The starting design was a 65-residue minibinder that lay against a putative FMN-binding domain-containing protein from Aspergillus, pairing its own strands with those of the target.

Target sequence: MDWLILSDNLIGYQPQRINTRLRAHIARQNPQSKAIIDSLKDSNSTSGSQLSQEVMILFTSPHHHYVTPKFYTETKPVTGKVAPTWNYSTVQVYGTATVYFDPDVKETGEFLDKQLRDLSDHCESDIMGFTGEEGREEPWRVDEAPEGYLRVLKRNIVGLSVEVERIEGKVKMSQERKRGDREGVIEGLGRLGTDTAREVARLVRVRGDMRDGHGVGG

Starting design: MEREVEVEVEDARGNRFVVPLTVDDDDPDSRLVVAEITALLEYTDRRGRRRYAAHDGARLVVRLR

The binder's third strand made backbone hydrogen bonds with target R21, R23 and H25, and its fourth strand did the same with target M56 and L58. Its second strand added side-chain packing, while its first reached target Y88 and K170. All structures and outcomes here came from computational prediction and may differ from real binding. Each new design was made from, and compared with, the best so far, called the working design.

The first design, R59→L, was predicted to bind about as well as the starting design. Binder position 59, in the fourth strand, kept its backbone hydrogen bond with target L58, and the leucine also packed against that residue. Binder F17 picked up target H64 as well. The added contact brought no clear advantage, and the replacement was not kept.

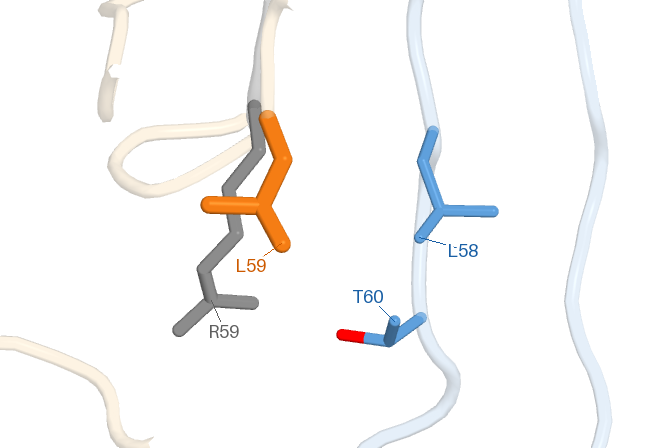
R59→L is shown with target L58 and T60, with the old side chain gray, the new one orange and target residues blue, as in all the close-ups. Each close-up shows one of several predicted models, with close polar atoms joined by dashes; the text goes by what most predictions agree on, which may be fewer bonds.

The binder with V34→A/L64→Y was a far weaker predicted hit than the working design. Binder V34, in the third strand, had only grazed target Q32, whereas L64, near the end of the fourth, had packed against A35, I36 and S39 of a target helix. The variant could not be placed with confidence. A tyrosine may have been too bulky for that spot, but the paired replacements could not be judged separately.

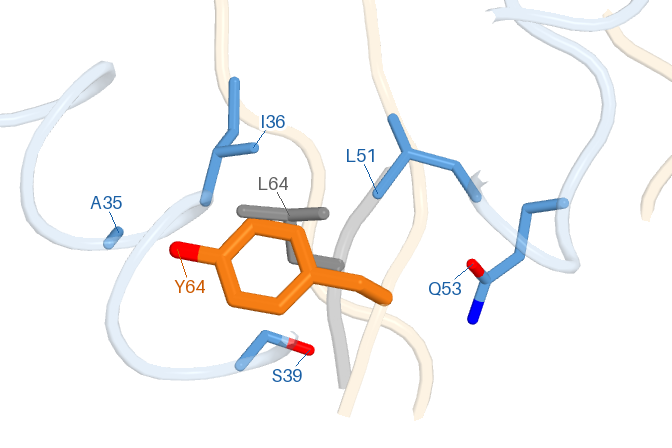
L64→Y is shown with target A35, I36, S39, L51 and Q53.

The A39→D variant's computed affinity fell sharply. Binder A39, in the third strand, had rested against target L22 and F59, and with aspartate there was no reliable pose. The likely reason was the cost of burying a charge: a carboxylate pressed against nonpolar side chains gives up its water and gets little in return.

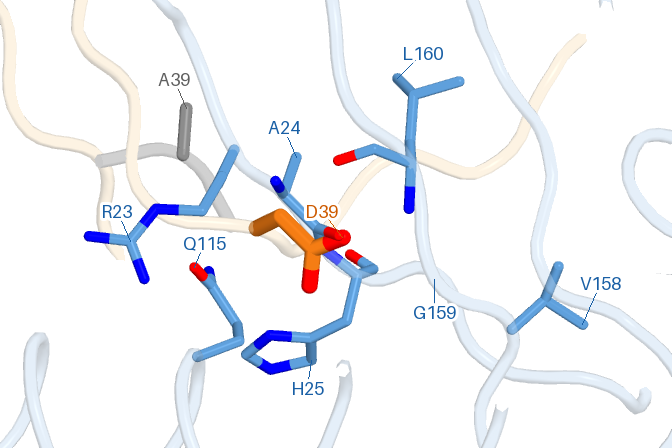
A39→D, laid onto the earlier design's pose, is shown with target R23, A24, H25, Q115, V158, G159 and L160.

What V34→L/R63→K did to modelled binding was leave it about as it was. Binder position 34 only brushed target Q32 before and after, and position 63, in the fourth strand, stayed equally marginal to target Q53. A salt bridge appeared between binder E4 and target K170, without evident benefit. These conservative replacements at lightly engaged positions were tolerated but not carried forward.

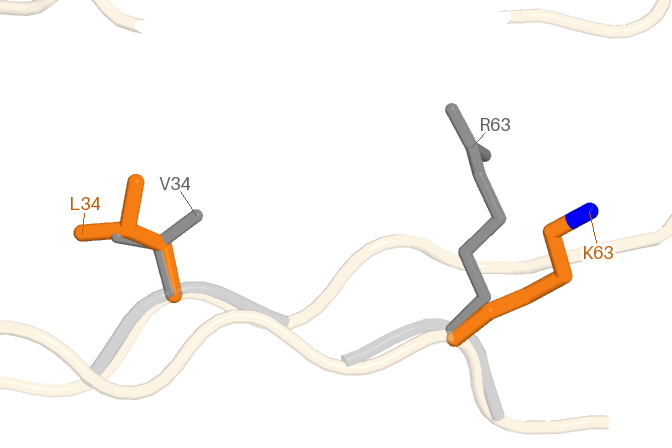
V34→L/R63→K is shown, with no target residue close enough to be drawn.

Against the working design, the V61→I variant tied on predicted affinity. Like the valine, the isoleucine in the binder's fourth strand packed on target M56 and paired with its backbone, and it also reached target L58. Binder F17 and L21 gained contact with target H64 and M56 respectively, while binder L40 lost target H122. Both side chains are nonpolar and β-branched, which suits a strand, so they were plausibly interchangeable. Valine stayed.

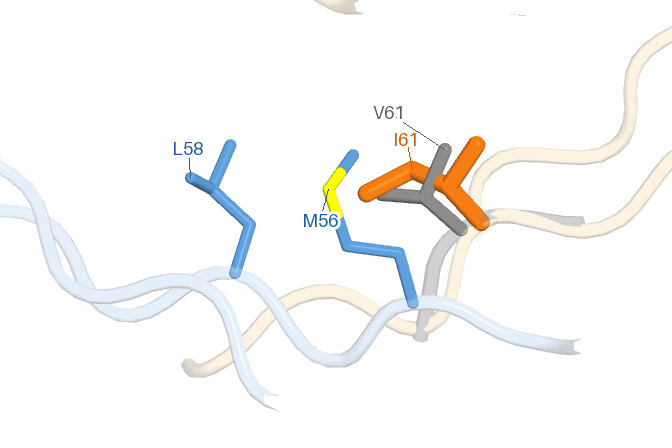
V61→I is shown with target M56 and L58.

As a variant of the working design, I37→S was expected to be a much weaker binder. Binder I37, in the third strand, had packed among target A24, I26 and I57, and the serine variant had no trustworthy placement. A small polar side chain probably left this hydrophobic patch unfilled and offered a hydroxyl where there was little to bond with.

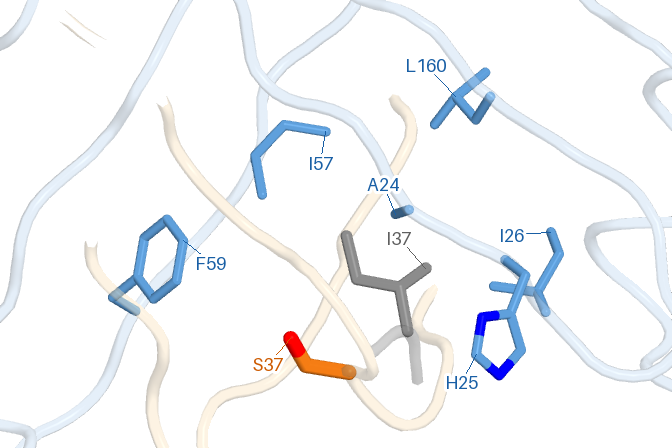
I37→S is shown with target A24, H25, I26, I57, F59 and L160.

The binder with L21→V/E36→R was a stronger predicted hit. In the binder's second strand, L21 had made no consistent contact, but the valine packed on target M56 and L58. Position 36, in the third strand, remained peripheral, skimming target I26 and now N30. Binder V7 also reached target L58, and binder D11 and F17 engaged target H64, though binder A39 lost target L22. Valine may have let the binder's first two strands settle closer, but neither replacement was tested alone. Both entered the working design.

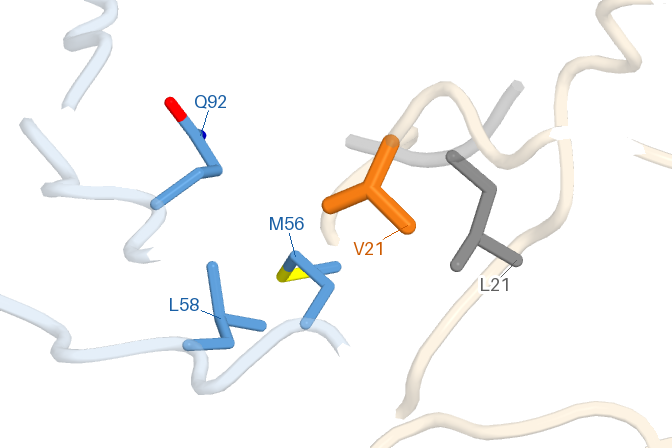
L21→V is shown with target M56, L58 and Q92.

Tried again on this new background, R59→L increased the computed affinity. As before, the leucine kept the backbone hydrogen bond to target L58 and added packing against it. This time binder N15 also met target W86, and binder V23 met target M56. With binder V7 and V21 now on target L58, the leucine may have completed a nonpolar cluster that had been absent earlier. The value of a replacement could thus depend on its neighbors. L59 was carried forward.

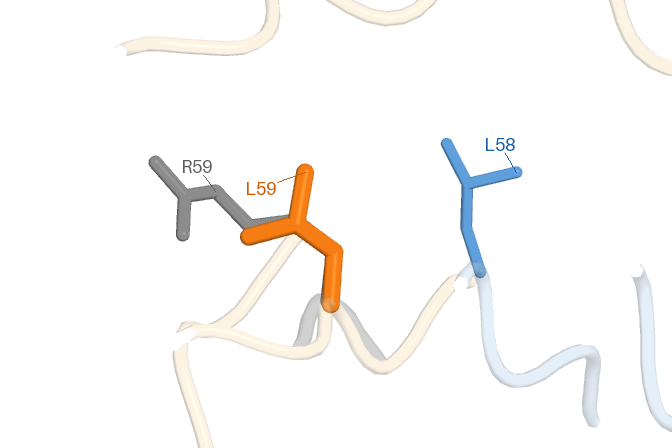
R59→L is shown with target L58.

The effect of T22→F was to weaken predicted binding. Binder T22, in the second strand, had hydrogen-bonded through its backbone to target Y94, which the phenylalanine hardly touched. Binder V7 lost target L58, N15 lost target W86, and P20 lost its backbone bond to target K170, although binder A39 regained target L22. The large ring seems to have displaced this side of the binder, showing how a side chain might disturb even a backbone interaction. Threonine was retained.

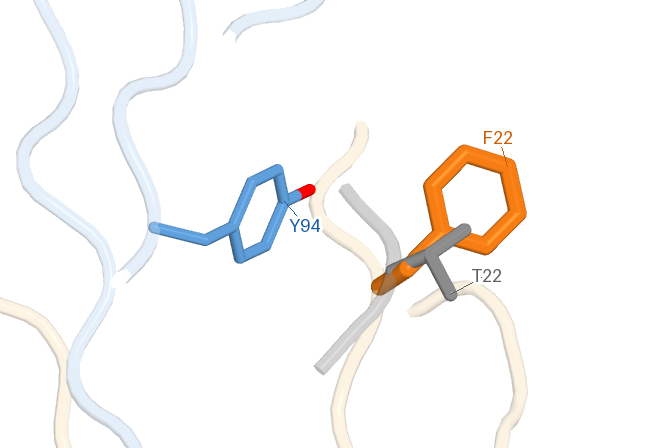
T22→F is shown with target Y94.

Against the working design, the E42→F/V61→A variant lost heavily on modelled affinity. Both binder positions had taken part in strand pairing, E42 with target R21 and V61 with target M56, and no confident pose remained. Alanine would have reduced the packing on M56 and favors strands less than valine, while phenylalanine put a bulky ring in place of a charge. Either or both could have been responsible.

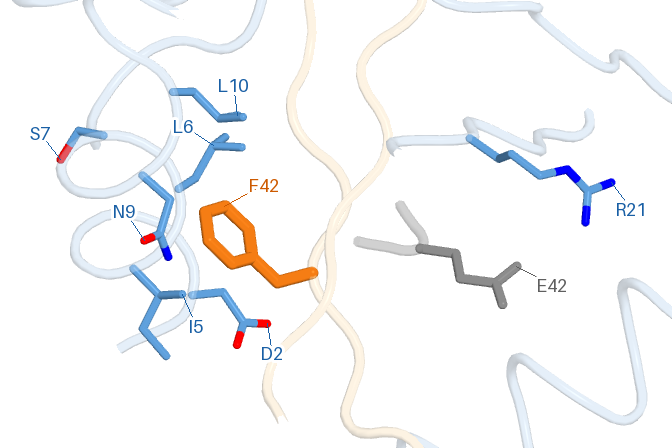
E42→F, laid onto the earlier design's pose, is shown with target D2, I5, L6, S7, N9, L10 and R21.

As a variant of the working design, D24→R was predicted to be a stronger binder. Binder D24, in the second strand, had made only glancing contact with target E54, and the arginine lay near target R166. Removing an acid from beside a glutamate might have helped, but the new residue also faced a like charge, so the contacts did not explain the gain. R24 joined the working design.

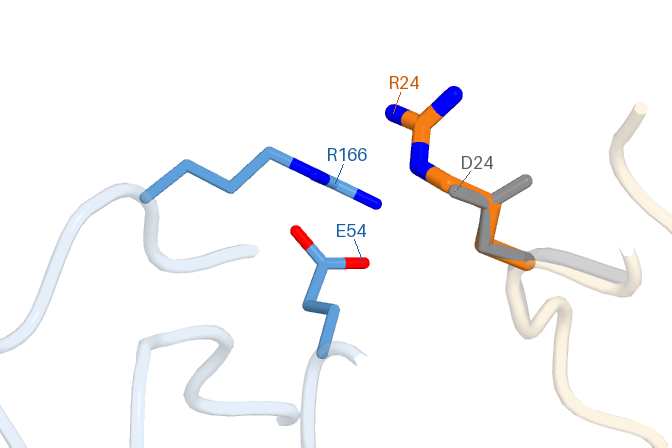
D24→R is shown with target E54 and R166.

The binder with I37→V was a comparable predicted hit. Valine still packed on target A24 and I26 but no longer reached I57, and binder L40 touched target H122 again. Set beside the serine result, this suggested that nonpolar, β-branched character mattered more at position 37 than the isoleucine's full length. With no clear gain, isoleucine stayed.

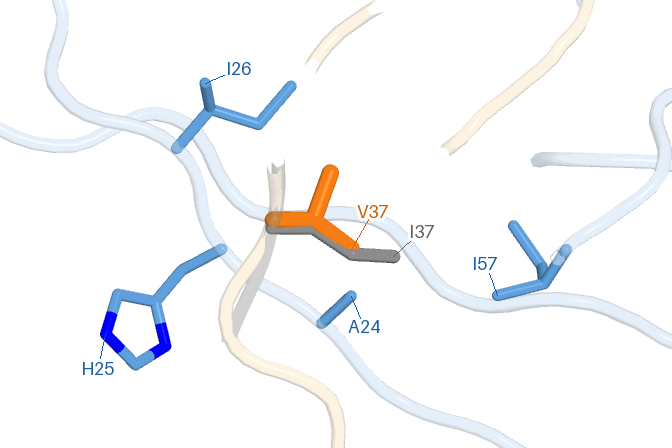
I37→V is shown with target A24, H25, I26 and I57.

The D27→N/L64→G variant's expected affinity decreased. Binder position 27, in a loop, lost its faint contact with target Q53, and glycine at 64 gave up the packing on target A35, I36 and S39. The binder also lost the salt bridge from E2 to target R166 and the packing of L59 on target L58. New contacts from binder R24, D26 and V62 to target E54, Q53 and I36, respectively, did not compensate. Losing the leucine was the likelier cause, though it was not isolated.

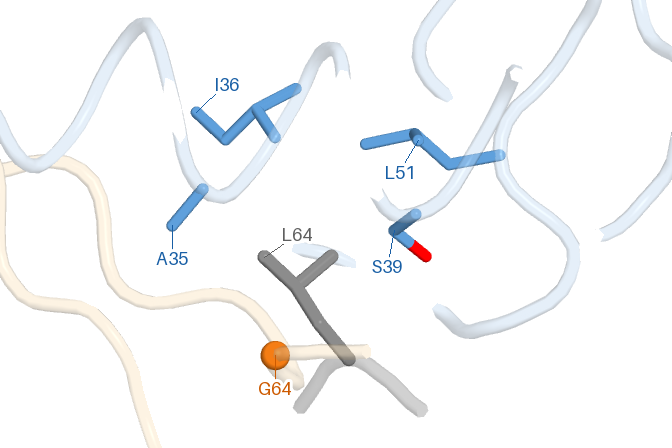
L64→G is shown with target A35, I36, S39 and L51.

What Y43→L/R50→K did to computed binding was leave it essentially unchanged. In the binder's third strand, Y43 had by now only lightly touched target I5, N9 and T20, whereas leucine packed on target L10 and T20. In the fourth strand, lysine lost the hydrogen bond that R50 had made to the backbone of target N19. Binder T44 paired with that backbone instead and binder L41 reached target T20, but binder R46 came near the like-charged target R17. Gains and losses may have cancelled, and neither replacement was kept.

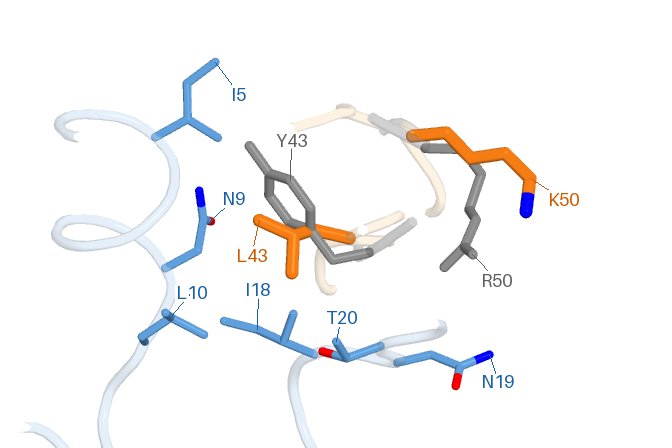
Y43→L/R50→K is shown with target I5, N9, L10, I18, N19 and T20.

Against the working design, the F17→R variant lost on predicted affinity. Binder F17, in the second strand, had packed against target T60, H64, W86 and Y88, and arginine held only H64 and W86. Binder N15 lost target W86 and P20 lost its bond to target K170, while binder D45 gained target N9. Arginine can stack on rings, but a flexible, charged chain apparently filled this largely aromatic site less well than phenylalanine.

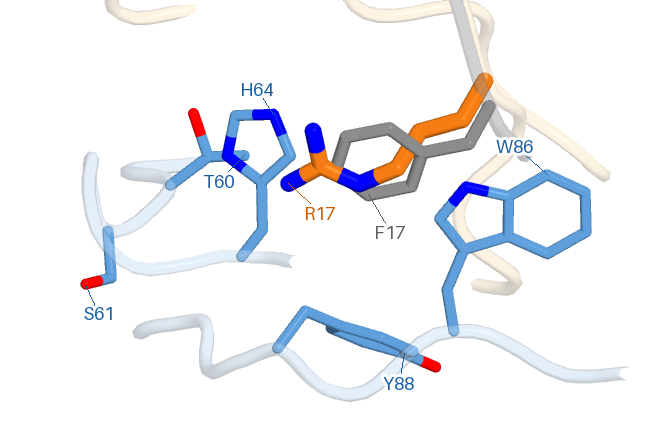
F17→R is shown with target T60, S61, H64, W86 and Y88.

As a variant of the working design, L60→I was modelled as a far weaker binder. Binder L60, in the fourth strand, had packed on target V55, I57 and L160. The isoleucine instead packed on target M56 and bonded to its backbone, while binder A58 paired with target L58 and binder L59 met target V55. The strand thus appeared to have slipped by one residue. Binder E2, V9 and V23 lost target R166, T60 and M56, respectively, although binder L40 regained target H122. Isoleucine is the same size as leucine but branches nearer the backbone, and that shape probably did not fit the original site.

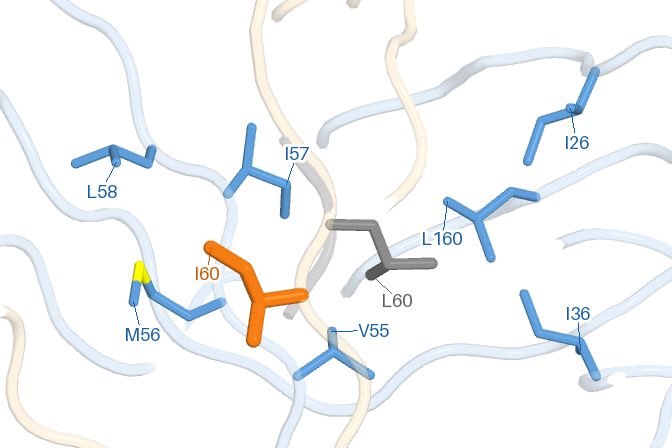
L60→I is shown with target I26, I36, V55, M56, I57, L58 and L160.

The best design overall carried L21→V/D24→R/E36→R/R59→L. It had a confidently modelled interface and was predicted to bind far better than the start.

Final design: MEREVEVEVEDARGNRFVVPVTVRDDDPDSRLVVARITALLEYTDRRGRRRYAAHDGALLVVRLR

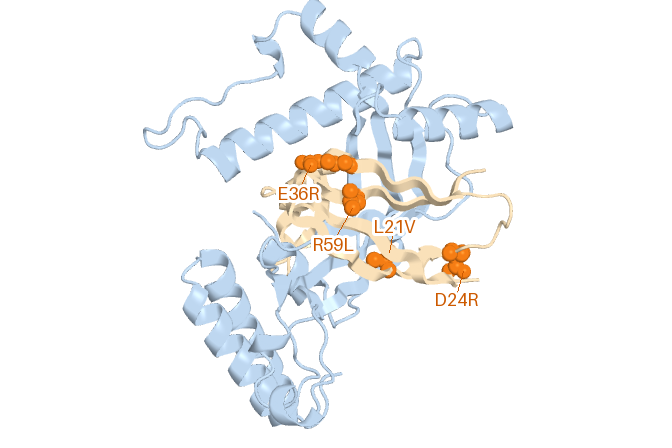
The whole final complex is shown with the target pale blue, the binder pale orange and the side chains that differ from the start as orange spheres.

For this target, the predictions favored a binder that kept its strands paired with target R21 to H25 and M56 to L58, supported by well-fitted nonpolar side chains. They favored isoleucine or valine at binder 37 against target A24 and I26, alanine at 39 against target L22 and F59, and leucine at 60 against target V55, I57 and L160. Target M56 and L58 were best covered by binder V21, L59 and a valine or isoleucine at 61, and the site around target W86 and Y88 by binder F17. Leucine at binder 64 and arginine at 36 were supported only by paired replacements, and arginine at 24 was favored for reasons that stayed unclear.

The predictions argued against serine at binder 37, charge at 39 or 17, a bulky ring at 22 and isoleucine at 60. Less certainly, they argued against glycine or tyrosine at 64 and against combining phenylalanine at 42 with alanine at 61.